# Tuning a minibinder against a BON domain-containing protein

The target is a BON domain-containing protein from Pseudomonadota: MRKIKVAATAAILTTSTLVMAASQGMSPHSSVLEQCASALTTMDIQARLWMANEIPAHRISVTTNGRVVTLAGEVSSKTAQDKAIRIATLARDVDRVIDNLQVTSL

The starting binder has 85 residues: NNDDDDEDDKVEKIIIRKIINPLMSILRRLRSFLEELKAAIASGSSDEERLEKLLKRVMDLMKRAFELRDEIEEAIDKLEAEDDQ

This is the structural model for those sequences.
Amino acid sequence: MRKIKVAATAAILTTSTLVMAASQGMSPHSSVLEQCASALTTMDIQARLWMANEIPAHRISVTTNGRVVTLAGEVSSKTAQDKAIRIATLARDVDRVIDNLQVTSL
Amino acid sequence: NNDDDDEDDKVEKIIIRKIINPLMSILRRLRSFLEELKAAIASGSSDEERLEKLLKRVMDLMKRAFELRDEIEEAIDKLEAEDDQ
């Protein structure tokens, strides 16, 4: 069994929350919409990291809270670290990047 | 920079990019629908039926994005396992 069931469960829970907020016409109790936008930003950054050369993207955890992105995990060089930070900084709707990456140089 | 890693990186990246391209397309559409939903709620002018339809599209795209993310992770795992043989 893979992570597919866990990811589907998380999506279902998020979906229920968004439907309830939108159905009630709640304007600035928009924390649900911010959570959805944060998930979008997280996936956008993850996909860009996966496309980049020299970055072990599967070792990098991307977490987005509002407009602040946190990168955690391991990279193989300072160059990879800088490139990962740059990718996250240039993503849409990102105001700040918190760098928690560790360089495990060879 | 590395000779050995360069060839393996190319093959692995090509396969992953075939999955990433649909994911990126979904993320662009998801962003567009999410912005439209935010605007509709902020303006208060959209009817309830339109808001529900937009929200359903967002949820469907989120589900597809999560599924593609899992496929990328699975593809990476398979490539690493086959390299050991």
């Amino acid at each position: 069994m893979r992570k597919i069931k866990v990811a589907a469960t998380a999506a279902i829970l998020t979906t229920s929350t968004l439907v309830m907020a939108a159905s009630q016409g709640m304007s600035p109790h928009s924390s649900v919409l911010e959570q959805c936008a944060s998930a979008l930003t997280t996936m956008d950054i993850q996909a860009r990291l996966w496309m980049a050369n020299e970055i072990p993207a599967h070792r990098i955890s991307v977490t987005t809270n509002g407009r602040v992105v946190t990168l955690a995990g391991e990279v193989s060089s300072k160059t990879a670290q800088d490139k990962a930070i740059r990718i996250a900084t240039l993503a849409r709707d990102v105001d700040r990047v918190i760098d928690n990456l560790q360089v495990t140089s060879l | 920079n590395n000779d050995d890693d360069d060839e393996d990186d190319k093959v692995e990246k090509i396969i992953i990019r075939k999955i990433i391209n649909p994911l990126m397309s979904i993320l662009r559409r998801l962003r567009s629908f999410l912005e439209e939903l935010k605007a509709a709620i902020a303006s208060g002018s959209s009817d309830e039926e339109r808001l529900e339809k937009l929200l359903k599209r967002v949820m469907d795209l989120m589900k597809r994005a999560f599924e593609l993310r899992d496929e990328i992770e699975e593809a990476i795992d398979k490539l690493e396992a086959e390299d050991d043989q």

The target site is mostly helical, mixing nonpolar side chains with polar and charged ones. The binder has two helices and begins without a reliable docking position. All structures and binding changes here are computed, not observed. Each step mutates the binder and is compared with the baseline, the best design so far.

## 1. R17K, R31Q, E48Y

This step swaps two arginines in helix 1 and a glutamate in helix 2, none with assignable contacts yet. The model suggests that these mutations leave affinity lower than before. The variant also lacks a reliable pose, so contacts cannot explain why.

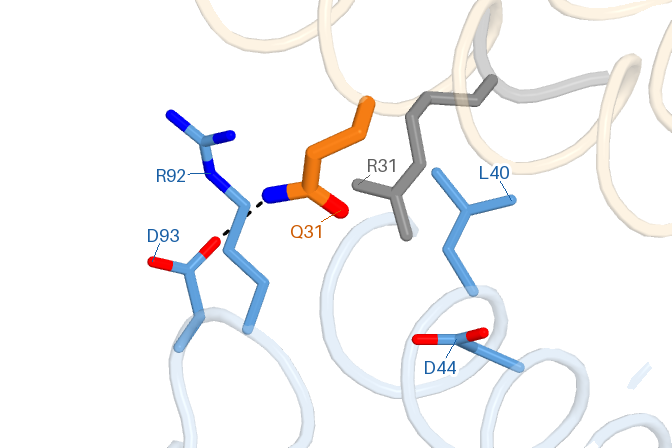
R31Q near target L40, D44, R92 and D93, with the old side chain gray, the new one orange and target residues blue. Throughout, dashed lines are the polar contacts of just the one model drawn; the description keeps to bonds found in a majority of the models.

## 2. L37H

A helix 1 leucine, its partners unknown, becomes a polar histidine. Predicted binding is down. Docking remains uncertain, though histidine's weaker preference for helices may contribute.

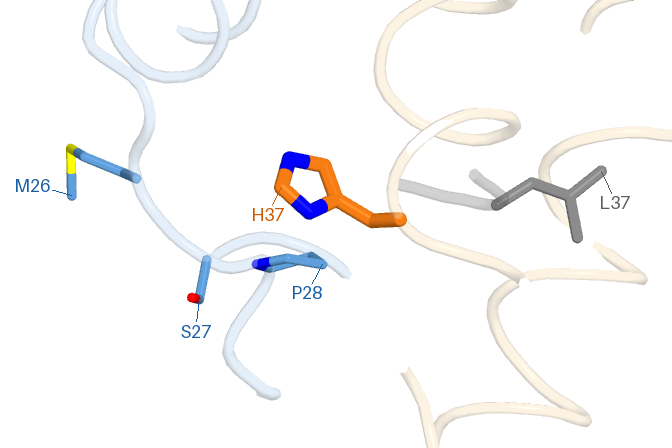
L37H with target M26, S27 and P28.

## 3. M24Q, M62A

Each helix gives up a methionine whose contacts are unresolved. The modelled interaction is weaker than the baseline's. No dependable pose emerges, so a cost from losing nonpolar surface is only a guess.

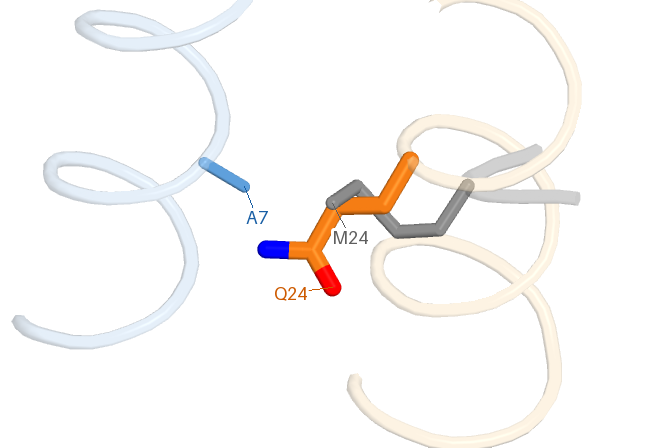
M24Q with target A7.

## 4. E48Q, L55P

Both mutations fall in helix 2, again without known partners. After them, predicted affinity is lower, and docking is still unsettled. Proline lacks the backbone NH that a helix needs, making L55P the likelier culprit.

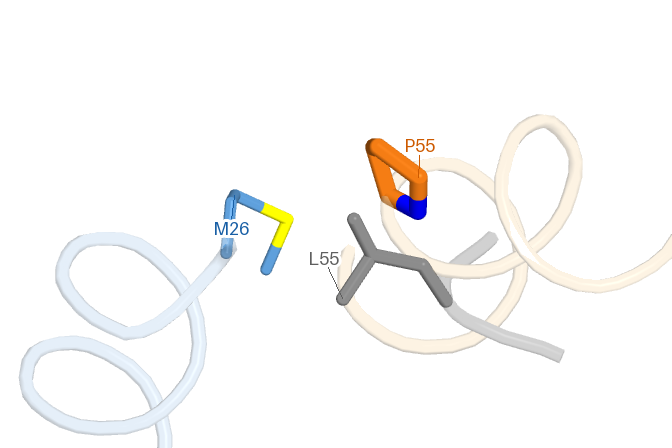
L55P with target M26.

## 5. K18Q, L55V, E73Q

Two charged residues become glutamine and a leucine shortens, all without established contacts. Predicted affinity is improved, and the three mutations enter the baseline.

A credible pose now appears. In helix 2, V55 rests against target H29 and V32, while Q73 grazes target W50. Q18, in helix 1, has no lasting partner. Valine plausibly offers nonpolar contact without proline's disruption, but no mutation can be credited alone.

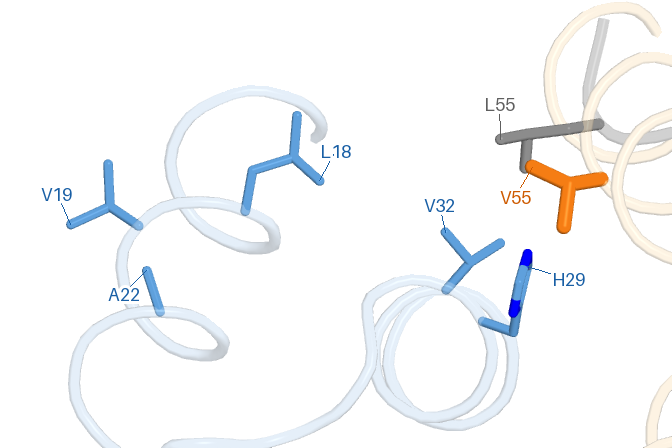
L55V among target L18, V19, A22, H29 and V32.

## 6. E35T, L37D

In helix 1, E35 has no consistent contact, while L37 lies against target L33. Grafting these mutations onto the baseline greatly loosens its predicted grip, and the pose becomes unreliable. Aspartate is a poor partner for leucine. Together with L37H, this suggests that position 37 prefers a nonpolar side chain.

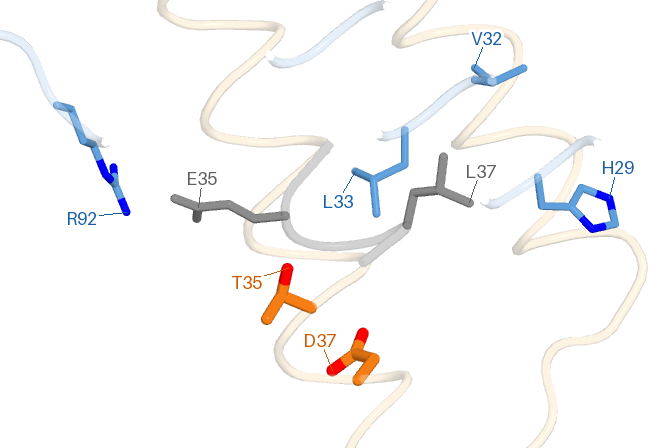
L37D and E35T with target H29, V32, L33 and R92.

## 7. L27M, R31Q

Binder L27 nestles against target L40, M43 and D44. One turn along, R31 touches target L40 and forms a salt bridge with D44, despite the positive R92 nearby. The model suggests that the mutations lower affinity.

The pose is no longer trustworthy. Glutamine cannot keep the charge pairing, a plausible cost, although both losing variants with R31Q carry other changes.

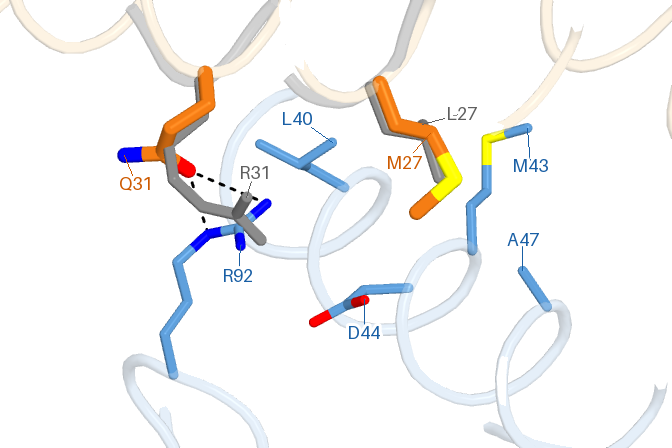
L27M and R31Q with target L40, M43, D44, A47 and R92.

## 8. L34M, K38V, F66E

Binder L34 covers target L33, C36, A37 and L40, and K38 leans on target L33. From helix 2, F66 meets target L13 and M43. Predicted binding is sharply down, with no reliable pose. Putting a charge against nonpolar partners makes F66E a suspect, but reshaping the helix 1 contacts could matter too.

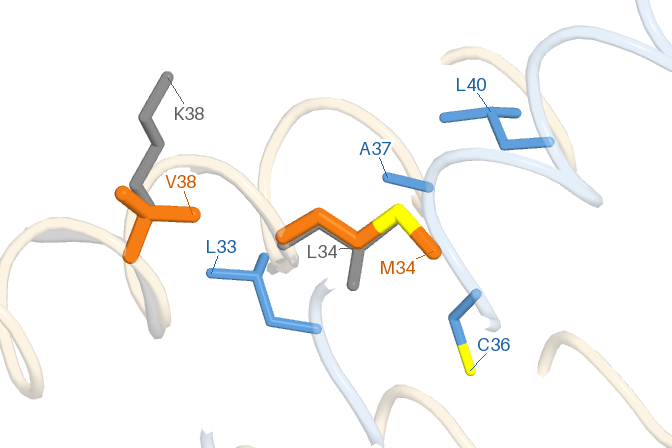
L34M and K38V with target L33, C36, A37 and L40.

## 9. I19Q

This helix 1 isoleucine makes no persistent contact with the target. Carrying glutamine instead, the binder forms a far stronger predicted interaction, and I19Q joins the baseline.

Q19 has no steady partner either, so contacts do not explain the gain. Perhaps a polar residue here helps define which face of the helix meets the target.

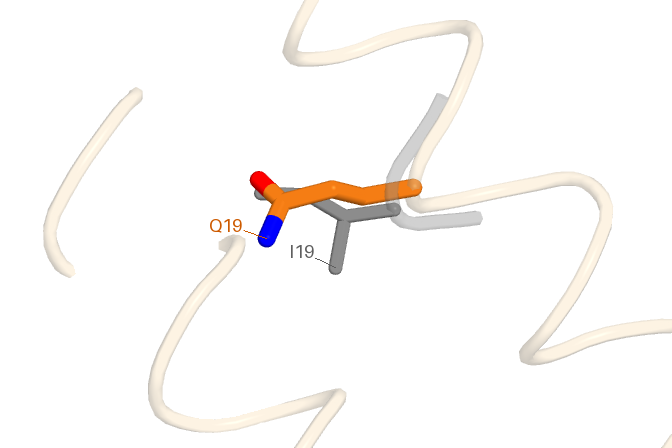
I19Q, with no target residue close enough to draw.

## 10. I41L, L51Y, M59D

Binder I41 contacts target H29 and L33. In helix 2, L51 touches target H29, while M59 brushes target V32 and C36. Afterwards, predicted affinity is about the same, so the baseline stays.

The pose shifts. L41 keeps target L33, Y51 packs against and hydrogen-bonds to target T9, and D59 skims target S16. Binder L27 loses target L40, and binder L34 and K38 lose target L33. Gains and losses may cancel.

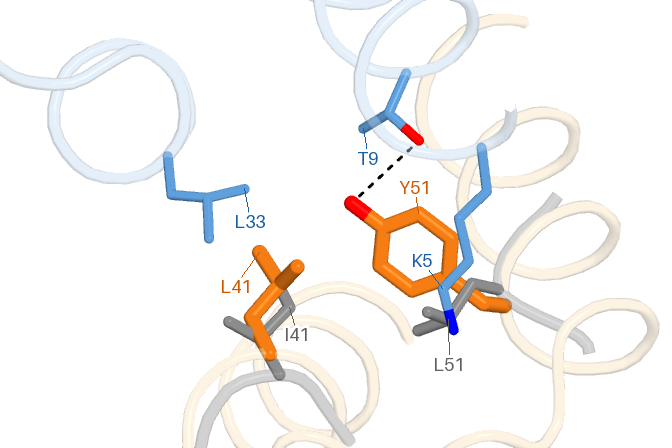
I41L and L51Y with target K5, T9 and L33.

## 11. L27N, L30F

These helix 1 leucines share target L40, and L27 also reaches target M43 and D44. Predicted affinity is severely compromised.

N27 retains target L40 and M43, hydrogen-bonding to the latter's backbone, while F30 spreads over target C36, A39 and L40. Other contacts form, though binder M24 loses target R48. Extra contacts evidently need not help: burying a polar amide or fitting a bulky ring may cost more than it returns.

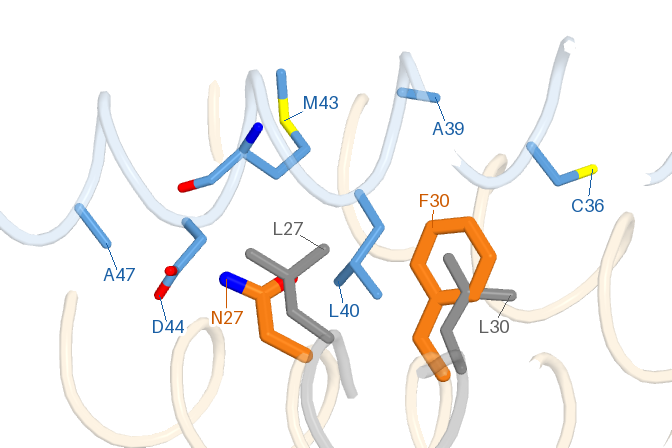
L27N and L30F with target C36, A39, L40, M43, D44 and A47.

## 12. R17V, D77W

Binder R17 hydrogen-bonds to the backbone of target M51, while D77, in helix 2, has no regular partner. The mutations leave the predicted grip essentially unchanged and are not kept. V17 loses the bond, and W77 only grazes target H58. That bond may be worth little, unless the tryptophan compensates.

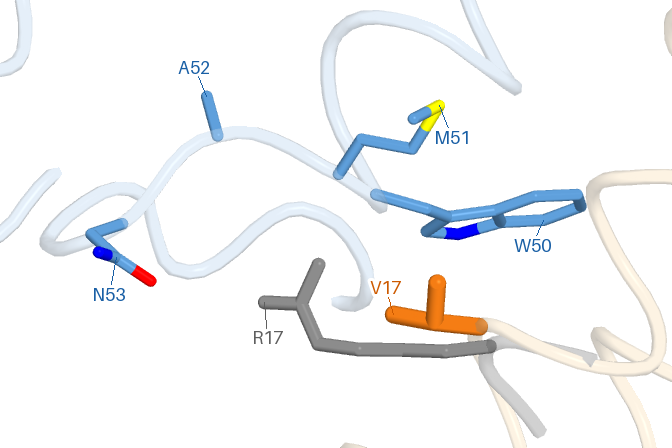
R17V with target W50, M51, A52 and N53.

## 13. F66L, R69Y

In helix 2, F66 sits against target M43, and R69 against target M43 and W50. The model suggests that the pair raises affinity, and both enter the baseline.

In a shifted pose, L66 adds target A11 and Y69 adds target Q46, each keeping its earlier partners. Binder R17 gains a hydrogen bond to target W50's backbone, and binder D84 a salt bridge with target R59. Binder L34 and I41 lose some packing. Tyrosine's ring plausibly suits the methionine and tryptophan, while leucine keeps position 66 nonpolar, but their contributions cannot be separated.

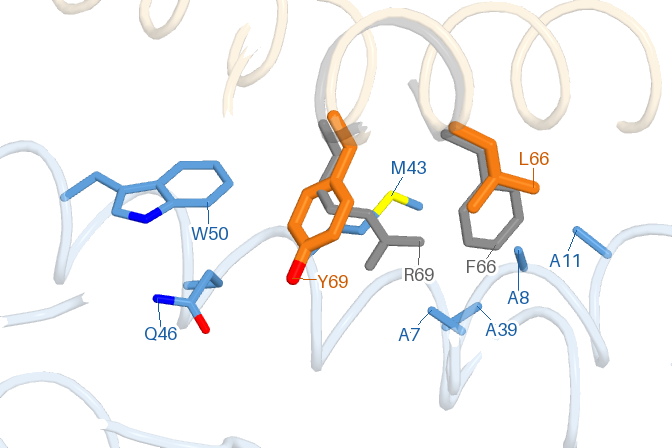
R69Y and F66L with target A11, M43, Q46 and W50.

## 14. N21R, L23E, L51Q

Binder N21 lightly touches target M51, L23 skims target A47 and W50, and L51 has no steady contact in this pose. Predicted binding is far down.

R21 still grazes target M51, E23 brushes target M43 and W50, and Q51 hydrogen-bonds to target S27. Binder R31 gains a hydrogen bond to target T41, but the R17 bond to target W50, the D84 salt bridge and binder M62's contact with target A39 disappear. Glutamate beside nonpolar residues may be costly, as may removing leucines that could support the binder's fold.

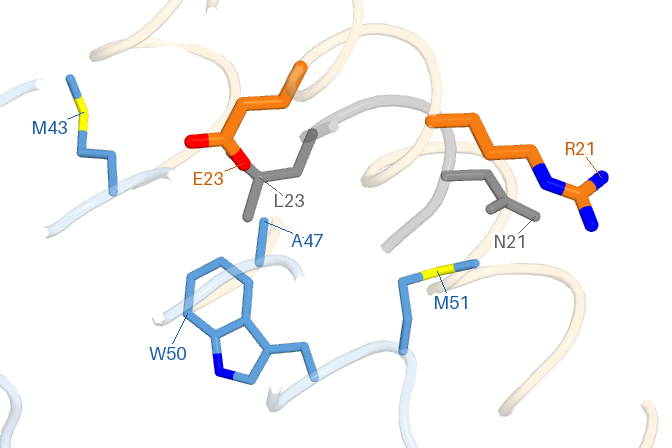
L23E and N21R with target M43, A47, W50 and M51.

## 15. N21H

Binder N21, at the fringe of target M51, now changes alone. The modelled interaction roughly matches that of the baseline, which stays. Histidine makes the same glancing contact, suggesting some tolerance here, even though binder R17 loses its bond to target W50 and binder M24 loses target A47.

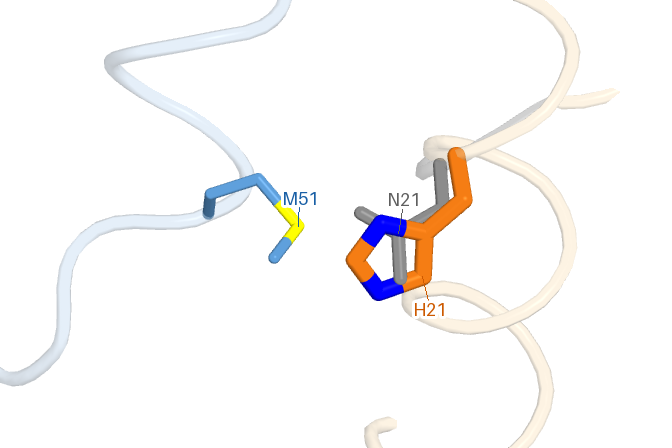
N21H beside target M51.

## 16. I41E, I76L

Binder I41 rests on target P28, and I76, in helix 2, on target W50. After these mutations, predicted affinity is lower.

L76 keeps its partner, but E41 only skims target P28, H29, S30 and L33. Binder L34 loses target A37, and the D84 salt bridge breaks. Since leucine at 41 was tolerated in step 10, trading nonpolar packing for charge is the likelier cause.

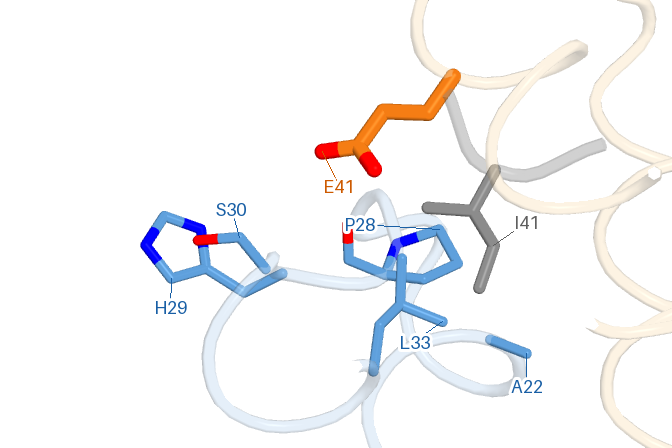
I41E with target A22, P28, H29, S30 and L33.

## 17. M59Q

Binder M59 now lies against target T15. With glutamine, predicted affinity is essentially unaltered, and the baseline stays. Q59 keeps the contact and adds a hydrogen bond to that threonine, but the pose shifts, losing the R17 bond to target W50 and the D84 salt bridge. These changes may offset one another.

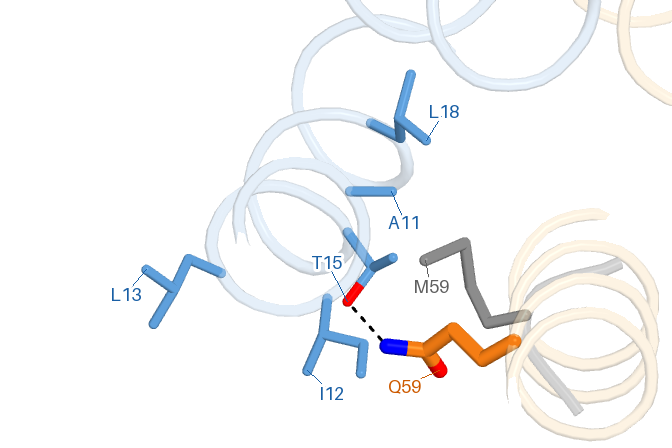
M59Q with target A11, I12, L13, T15 and L18.

## The resulting design

The best design carries K18Q, I19Q, L55V, F66L, R69Y and E73Q. It has a confidently modelled interface and is predicted to bind far better than the start.

Its sequence is: NNDDDDEDDKVEKIIIRQQINPLMSILRRLRSFLEELKAAIASGSSDEERLEKLVKRVMDLMKRALELYDEIQEAIDKLEAEDDQ

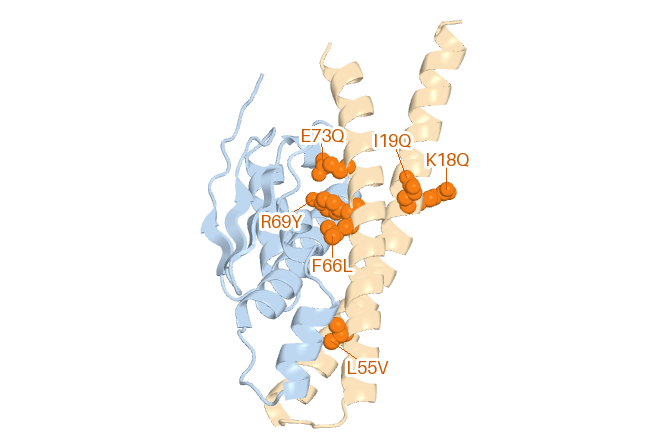
The final complex, with the target pale blue, the binder pale orange and side chains that differ from the start as orange spheres.

## What the target wants

The predictions favor a largely nonpolar face built from both helices. In helix 1, binder I20 and M24 cover the region around target A47, while leucines 27, 30, 34 and 37 follow the target helix from D44 back to L33. Binder I41 meets target P28. In helix 2, binder V55 meets target L18, M62 meets target A11, C36 and A39, and L66 and Y69 converge on target M43. Binder Y69, I72, Q73 and I76 surround target W50.

Among polar residues, the predictions favor glutamine at 19, away from the contacts, and probably arginine at 31, paired with target D44. The R17 hydrogen bonds and the D84 salt bridge to target R59 look less essential, and positions 21 and 59 accept some polar substitutions.

Avoid proline within a helix, and be wary of acidic residues at 23, 37, 41 and 66 or of replacing leucines 27 and 30. Most of these warnings rest on combined mutations, so they are inferences about each position.